# Antibody Fv mutations against an Actinomycetes response regulator

The target was a response regulator transcription factor from Actinomycetes, possibly a single domain of it: MGAGRRVIDPELAMSAWEIGDNPLTRREVEVLGLVAAGAETGQIATATNLSVGTVRNYLTTIVNKLGARNRIDALRTARENGWL

The starting Fv, numbered sequentially along each chain: VH: EVQLVESGPALVKPTQTLTLTCSFSGFSLSTSLVRVSWIRQPPGKALEWLALIIVFENGDYITYSSSLKTRLTISKDTSKSQVVLTMTNMDPVDTATYYCARQERFRGSTGTIFDLWGRGTLVTVSS VL: QPVLTQPPSASGTPGQRVTISCSGSSSNFGDYEVSWYQQVPGTAPKLLIYGNSKRPSGVPDRFSGSKSATSASLAISGLQSEDEADYYCAAPGVSSSFTVVFGGGTKLTVL

This is the structural model for those sequences.
């Protein structure tokens, strides 16, 4: 083990985890969760009582926020980080 | 024409697991988006929301009451047009009428709204 | 989780106007949509008002709802004996728009 290697401060890790290290808003998490459940855009709109256009805007925002190539990649990124 | 009917045991002993079934007639879980919740009501007391399942053709989305989520499991059986609720470690305070309820999309509303309720089934938890 | 507070009881005579209040404990209560349910004793609840003030088909226009930053109100004008029931307000929980919290209920007696 290399001497001088930093160990992540447990208090900082707990604080970052609790204070919403998640870049997604509550509504964005719900929309992406419906994608994970196999819902198509129209089904998401119905489930959330949003317009199809609004759902598409949410999905574009999520993809951009996560630096993903597409919604499947966004879903993988979110799962890997525990944001779902 | 469209109905929900709850079924399950009338009597459960403390610590046992309760299994309730919500059966649908007049529509199919496999062909349209359906949102179904379980709600309970202890005798003479208020309504309490327990869980939601949103059923899609190729999947589902599930959420639970935060206070009860460790004890609840909701699932679907599309071949039987049923939704199933399981609640573990029953206690006398869980004595209640259990309802299943469907929600539909309403114009001008973004909230969860229950437009169709089953008749309810009373579950008594007693030794 | 928000708490929705309703008076435990209310009463009126036929023809009167009665209001039932629903106040939220959360500072965000003004952002929540409120719905109302009527429950005749021994029966399942029935949707009465949604989206703060909207009536589903089949609900008479003597039922009306309103909402402020801190409270919601159900008003029943032209009170009838069949209006004797329990009334519940409901709102979404704070953690998800898919969750629901019910008020404690108000027993309305028609004298």
């Amino acid at each position: 083990m290399g001497a001088g290697r930093r160990v992540i401060d447990p208090e900082l890790a707990m604080s970052a985890w609790e204070i919403g290290d998640n870049p997604l808003t509550r509504r964005e998490v719900e929309v992406l969760g419906l994608v994970a459940a196999g819902a198509e855009t129209g089904q998401i709109a119905t489930a959330t009582n949003l317009s199809v256009g609004t759902v598409r805007n949410y999905l574009t925002t999520i993809v951009n926020k996560l630096g993903a190539r597409n919604r499947i990649d966004a879903l993988r990124t979110a799962r890997e980080n525990g944001w779902l | 024409e469209v109905q929900l009917v709850e079924s399950g045991p009338a009597l459960v002993k403390p610590t046992q697991t309760l299994t309730l079934t919500c059966s649908f007639s007049g529509f199919s879980l496999s062909t349209s988006l359906v949102r179904v919740s379980w709600i309970r009501q202890p005798p003479g007391k208020a309504l309490e929301w327990l869980a939601l399942i949103i059923v899609f053709e190729n999947g589902d989305y599930i959420t639970y009451s935060s206070s009860l989520k460790t004890r609840l499991t909701i699932s679907k059986d599309t071949s039987k047009s049923q939704v199933v609720l399981t609640m573990t470690n029953m206690d006398p305070v869980d004595t209640a009428t259990y309802y299943c309820a469907r929600q539909e999309r309403f114009r001008g509303s973004t909230g969860t709204i229950f437009d169709l309720w089953g008749r309810g089934t009373l579950v008594t938890v007693s030794s | 989780q928000p708490v929705l507070t309703q008076p435990p009881s209310a009463s009126g005579t036929p023809g009167q106007r009665v209001t039932i209040s629903c106040s939220g404990s959360s500072s965000n209560f003004g952002d929540y949509e409120v719905s109302w349910y009527q429950q005749v004793p021994g029966t399942a609840p029935k949707l009465l008002i949604y989206g703060n003030s909207k009536r589903p088909s089949g609900v008479p226009d003597r039922f009306s709802g309103s909402k402020s930053a801190t409270s919601a109100s159900l008003a029943i004008s032209g009170l009838q004996s069949e209006d004797e029931a329990d009334y519940y307000c409901a709102a979404p929980g704070v953690s998800s728009s898919f969750t629901v919290v019910f008020g404690g209920g108000t027993k309305l007696t028609v004298l």

All structures and changes in binding described here were predicted by computation, not measured.

## The CDR-H3 and CDR-L3 loops

Trial 1 combined VH Ser109Thr and Gly111Arg. Ser109 had a backbone hydrogen bond to target Asn49, which Gly111 only grazed. Following these mutations, the target was predicted to be bound worse than by the parent sequence. No reliable pose emerged, so crowding by the added bulk was only a guess.

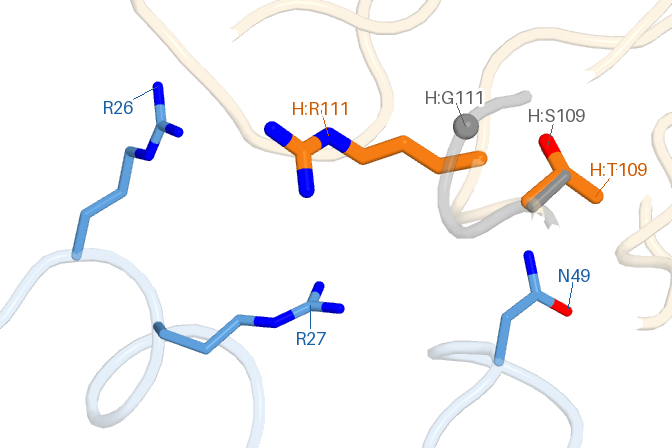
VH Ser109Thr and Gly111Arg near target Arg26, Arg27 and Asn49, with old side chains gray, new ones orange and target residues blue. Only one of the repeated predictions is pictured each time, with dashes for its possible hydrogen bonds; the text goes by what most predictions agree on, which may be fewer bonds.

Trial 2 made VL Ser97Arg, replacing a serine that hydrogen-bonded to target Arg27 and Glu30. The variant was expected to bind less avidly than the parent sequence and could not be placed with confidence. Arginine might have paired with Glu30, but was perhaps too long, or repelled by the target's nearby arginines.

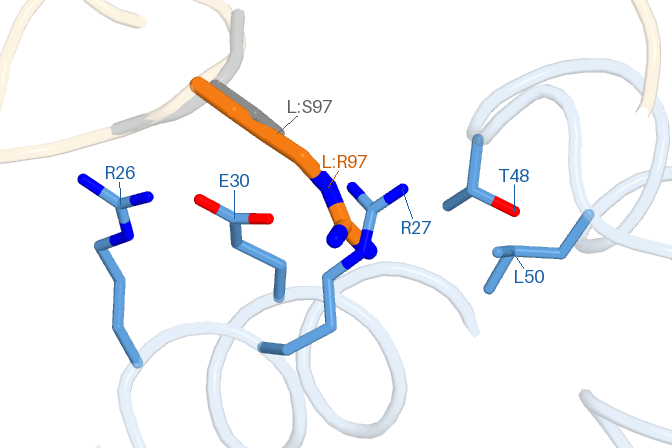
VL Ser97Arg with target Arg26, Arg27 and Glu30.

Trial 3 paired VL Val94Ile with Ser97Asn. Val94 had a backbone hydrogen bond to target Arg26, and Ser97 linked target Arg27 and Glu30. This was a stronger predicted hit, and it became the parent sequence. Ile94 kept the backbone bond, while Asn97 hydrogen-bonded to Arg26 and Glu30 and packed against the latter. An amide can both donate and accept hydrogen bonds, which plausibly suited these opposite charges, although Ile94 may also have helped.

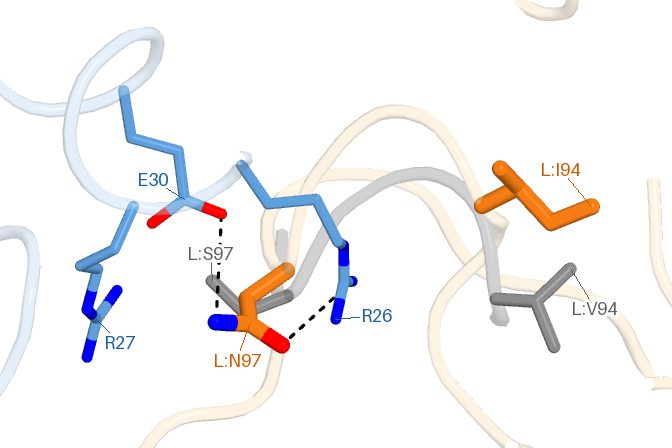
VL Val94Ile and Ser97Asn with target Arg26, Arg27 and Glu30.

Trial 4 made VH Arg105Tyr, where the arginine now only brushed target Thr46 and Asn49. Predicted affinity improved over the parent sequence, and the tyrosine was carried forward. It lay against target Thr48 and Asn49, and VH Arg35 gained packing on target Ala47. A rigid ring probably covered this surface better than a flexible, charged chain.

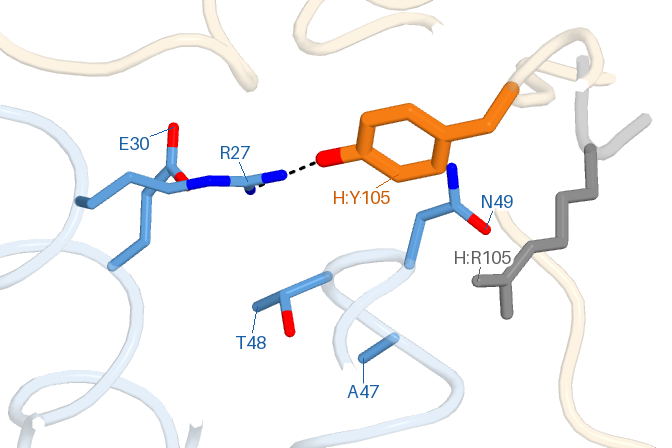
VH Arg105Tyr with target Ala47, Thr48 and Asn49.

## CDR-H2 and the neighboring CDR3 loops

Trial 5 combined VH Phe56Trp and Tyr105Leu. Phe56 rested on target Ala37, Gly38, Ala39 and Gln43, and Tyr105 on target Thr48 and Asn49. The computed verdict was an impaired binder relative to the parent sequence. Trp56 traded Gly38 for target Leu34, while Leu105 kept the packing and added a backbone hydrogen bond to Asn49. The contacts did not explain the decline.

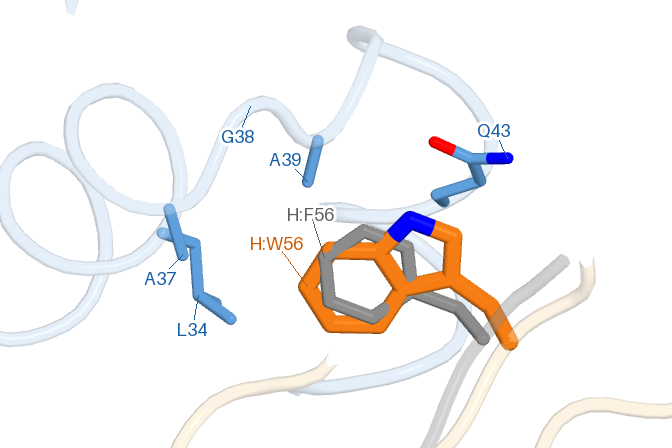
VH Phe56Trp with target Leu34, Ala37, Gly38, Ala39 and Gln43.

Trial 6 joined VH Thr112Pro to the reversion VL Asn97Ser. Thr112 had no lasting target contact, while Asn97 hydrogen-bonded to target Arg26 and, through the backbone, Glu30. With these mutations, modelled binding was worse than for the parent sequence. Ser97 regained its bonds to target Arg27 and Glu30, and Pro112 stayed off the target. Among other shifts, VH Tyr105 lost target Thr48 and VH Arg35 lost its packing on target Ala47. Either the missing amide or a proline-constrained CDR-H3 could have been responsible.

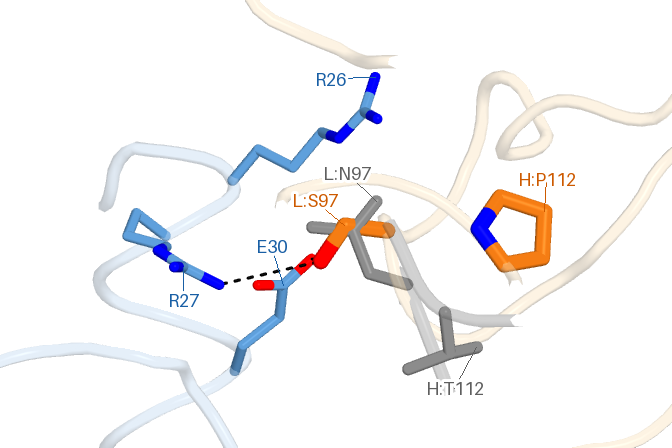
VL Asn97Ser and VH Thr112Pro, with target Arg26, Arg27 and Glu30.

Trial 7 made VH Ser109Glu and VL Ser96His. Ser109 had its backbone bond to target Asn49, while Ser96 had one to target Arg26 and sat against Glu30. The variant was expected to bind more avidly than the parent sequence and replaced it. His96 packed against target Val29 and Glu30, whereas Glu109 only skimmed target Arg27. VH Tyr105 gained packing on Arg27 and Glu30 and a hydrogen bond to Glu30. VL Gly93 and Ile94 lost backbone bonds to Arg26, and VL Phe98 lost target Ala47. The histidine's larger surface and the better-seated tyrosine probably outweighed those losses, but neither mutation was tested alone.

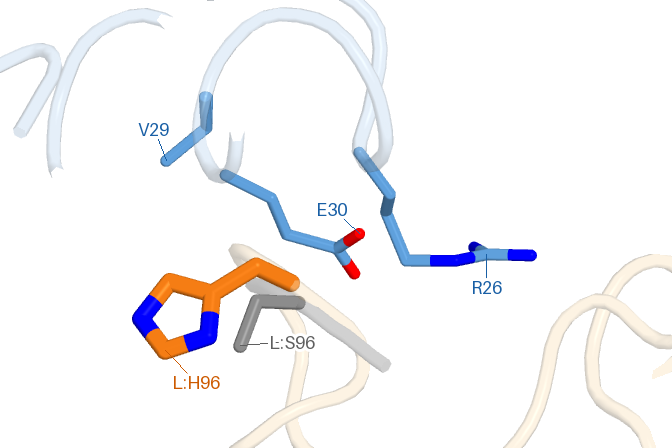
VL Ser96His with target Arg26, Val29 and Glu30.

## Around target Arg26, Arg27 and Glu30

Trial 8 combined VH Tyr105Asn and VL Tyr32Gly. Tyr105 now hydrogen-bonded to target Arg27 and Glu30 and packed across them, Thr48 and Asn49, while Tyr32 leaned on target Arg26. This was a far weaker predicted hit than the parent sequence. Asn105 made only glancing contact with target Thr46, Ala47 and Asn49, and Gly32 made nothing steady. New hydrogen bonds elsewhere, including VH Asn58 to the backbone of target Gly38, apparently could not make up for removing both rings.

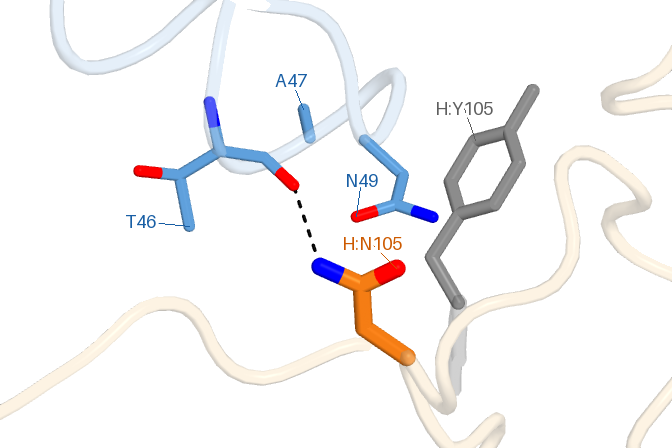
VH Tyr105Asn with target Thr46, Ala47 and Asn49.

Trial 9 made VH Glu57Tyr and Tyr105Lys. Glu57 had a backbone hydrogen bond to target Gln43, and Tyr105 spanned the target from Arg27 to Asn49. Predicted affinity fell far below that of the parent sequence, with no trustworthy pose. Lysine offered no flat face and would have put positive charge near Arg27, though Tyr57 may have contributed too.

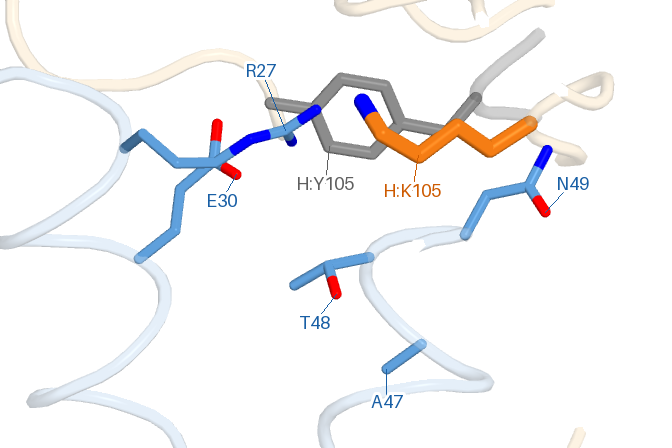
VH Tyr105Lys with target Arg27, Glu30, Thr48 and Asn49.

Trial 10 paired VL Tyr32Phe with Asn97Leu. Tyr32 lay against target Arg26, and Asn97 hydrogen-bonded to Arg26 and Glu30. The modelled verdict was a severely impaired binder compared with the parent sequence, and its placement was uncertain. Leucine is about asparagine's size but has no hydrogen-bonding side chain, a likely handicap between charged residues. The cost of losing the Tyr32 hydroxyl could not be separated out.

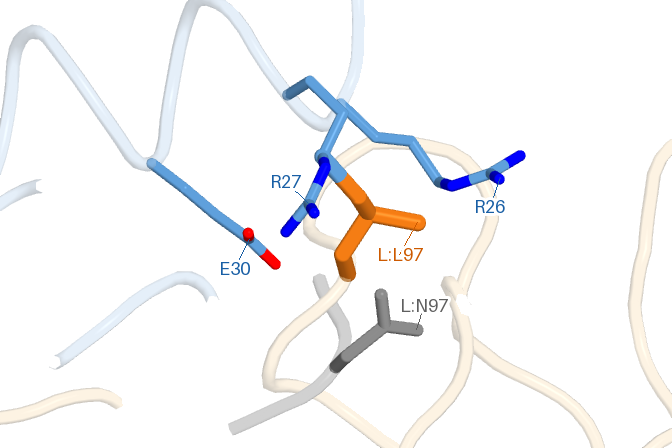
VL Asn97Leu with target Arg26, Arg27 and Glu30.

Trial 11 combined VH Leu33Lys and Tyr105Phe. Leu33 covered target Gln43, Thr46 and Ala47, and the Tyr105 side chain hydrogen-bonded to target Arg27 and Glu30. After these changes, the target was predicted to be bound far worse than by the parent sequence. Phe105 kept most of the packing but lost those bonds, and Lys33 held only Thr46. VH Ile54 also lost Ala47, and VH Glu57 lost Gln43. The missing hydroxyl and the new charge on a packing surface were both plausible causes.

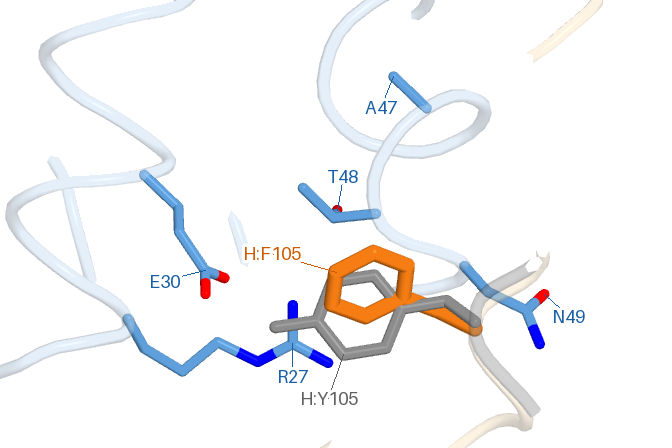
VH Tyr105Phe with target Arg27, Glu30, Thr48 and Asn49.

## The rim and the hydrophobic contacts

Trial 12 made VH Phe106Trp and Glu109Thr, whose old side chains only brushed target Asn49 and Arg27, respectively. The variant was expected to bind less avidly than the parent sequence. Both new residues merely grazed Asn49. VH Asn58 gained a hydrogen bond to target Gln43, but VH Leu33 and Glu57 lost that residue, and VH Ile54 lost target Ala47. The harm may have been indirect, or may have reflected removing a negative charge near Arg27.

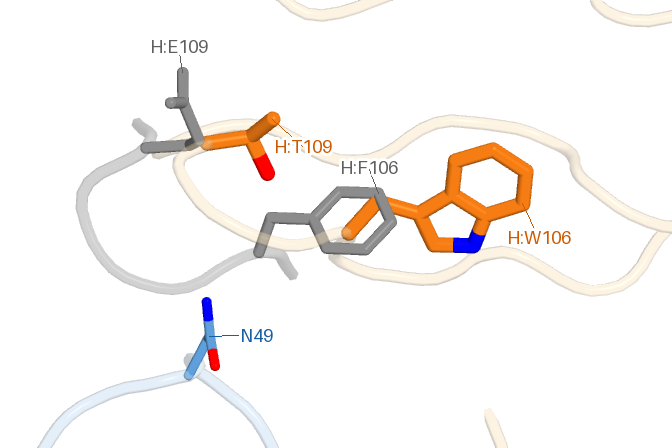
VH Phe106Trp and Glu109Thr with target Asn49.

Trial 13 combined VL Asp31Ser and Phe98Val. Asp31 scarcely reached target Arg26, while Phe98 packed against target Glu30 and Leu34. This was a much weaker predicted hit than the parent sequence, and no dependable pose was found. Valine was probably too short to fill the ring's space, and losing the aspartate may have weakened attraction to Arg26.

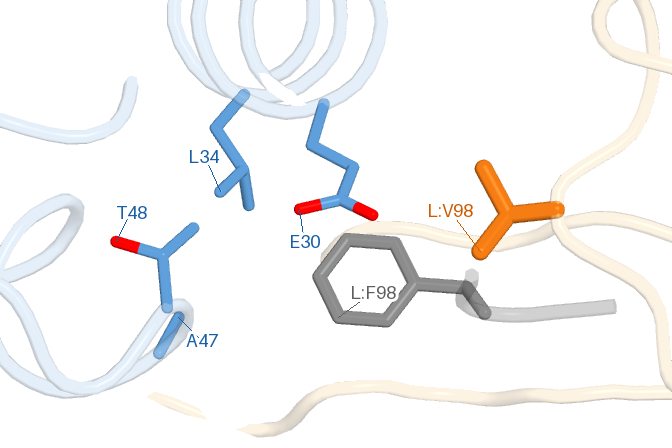
VL Phe98Val with target Glu30, Leu34, Ala47 and Thr48.

Trial 14 made VH Leu33Tyr and Tyr105Ser. Leu33 sat on target Gln43, Thr46 and Ala47, and Tyr105 bridged target Arg27, Glu30, Thr48 and Asn49. Computed affinity dropped sharply from the parent sequence, leaving the binding geometry unresolved. Serine kept a hydroxyl but presumably lacked the reach to use it, and Tyr33 may have been too bulky.

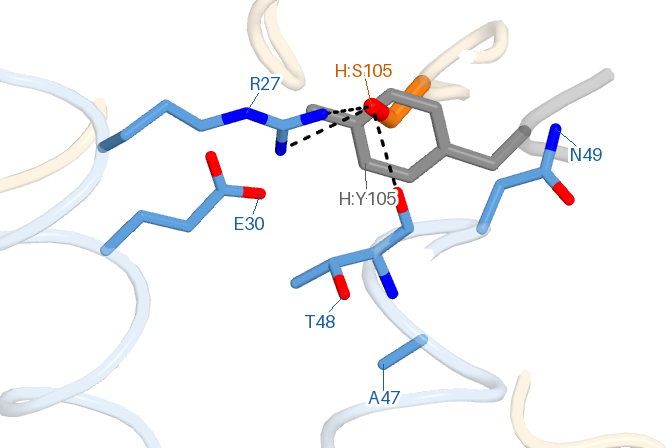
VH Tyr105Ser with target Arg27, Glu30, Thr48 and Asn49.

Trial 15 made VH Tyr61His alone, changing a ring that rested on target Gly33, Leu34 and Ala37. The predicted verdict was a greatly impaired binder relative to the parent sequence. His61 touched the same residues, but VH Leu33, Ile54 and Phe56 lost target Gln43, Ala47 and Gly38, respectively. The smaller, more polar ring probably suited this nonpolar helix face poorly and loosened the surrounding packing.

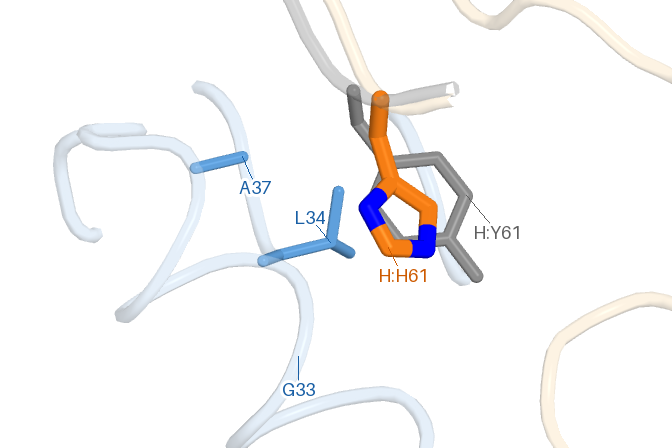
VH Tyr61His with target Gly33, Leu34 and Ala37.

Trial 16 made VL Gly93Trp, at a glycine in only faint contact with target Arg26. With this mutation, modelled binding was far worse than for the parent sequence. The pose shifted, and Trp93 only skimmed target Trp17 and Arg26. VH Leu33 and Glu57 lost target Gln43, and VH Phe56 lost target Gly38. The loop probably needed glycine's small size or backbone freedom.

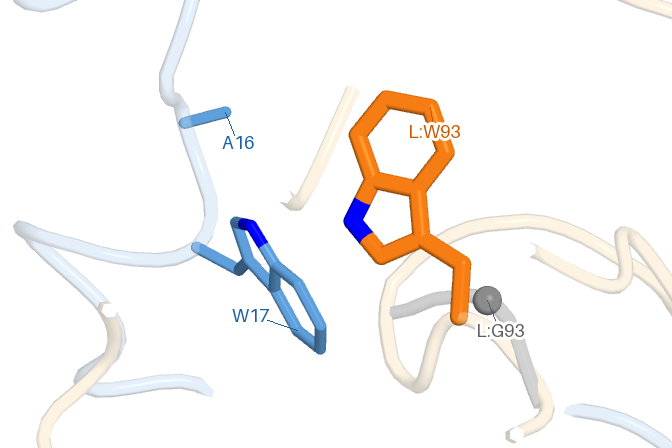
VL Gly93Trp with target Ala16 and Trp17.

## What this target wants from a binder

The best design came from trial 7 and carried VH Arg105Tyr and Ser109Glu with VL Val94Ile, Ser96His and Ser97Asn. It was predicted to bind far better than the starting Fv, with moderate confidence in the modelled interface.

Its sequence: VH: EVQLVESGPALVKPTQTLTLTCSFSGFSLSTSLVRVSWIRQPPGKALEWLALIIVFENGDYITYSSSLKTRLTISKDTSKSQVVLTMTNMDPVDTATYYCARQEYFRGETGTIFDLWGRGTLVTVSS VL: QPVLTQPPSASGTPGQRVTISCSGSSSNFGDYEVSWYQQVPGTAPKLLIYGNSKRPSGVPDRFSGSKSATSASLAISGLQSEDEADYYCAAPGISHNFTVVFGGGTKLTVL

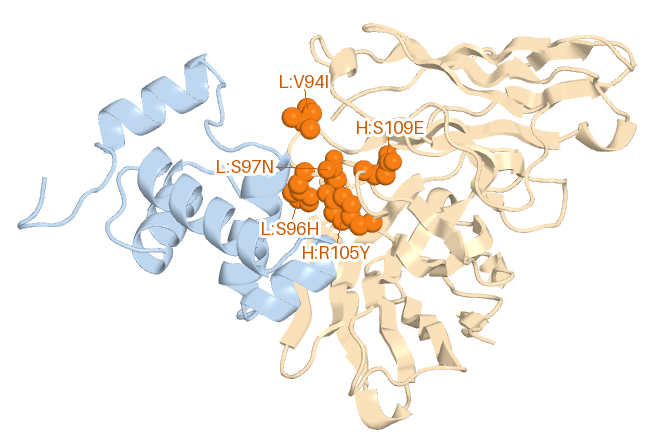
The final complex, with the target pale blue, the binder pale orange and side chains that differ from the start as orange spheres.

Around target Arg26, Arg27 and Glu30, the predictions favored side chains that could both pack and hydrogen-bond. Tyrosine at VH 105, the one gain isolated by a single mutation, eventually linked Arg27 and Glu30 to Thr48 and Asn49. Every variant replacing it fared worse, though each also carried another mutation. The favored design had a compact amide at VL 97, flanked by histidine over target Val29 and phenylalanine against target Leu34, with VL Tyr32 on Arg26.

On the less polar surface from target Gly33 to Ala47, the predictions favored keeping aromatic VH Tyr61 and Phe56 and aliphatic VH Leu33 and Ile54. VH Arg35 hydrogen-bonded to the backbone of target Thr46 and Ala47, and the VH Glu57 backbone to target Gln43.

The clearest things to avoid, each predicted to hurt on its own, were arginine at VL 97, histidine at VH 61 and tryptophan at VL 93. Paired mutations also argued, less directly, against shrinking the contacting aromatic rings, putting leucine at VL 97, or placing lysine at VH 33 or 105.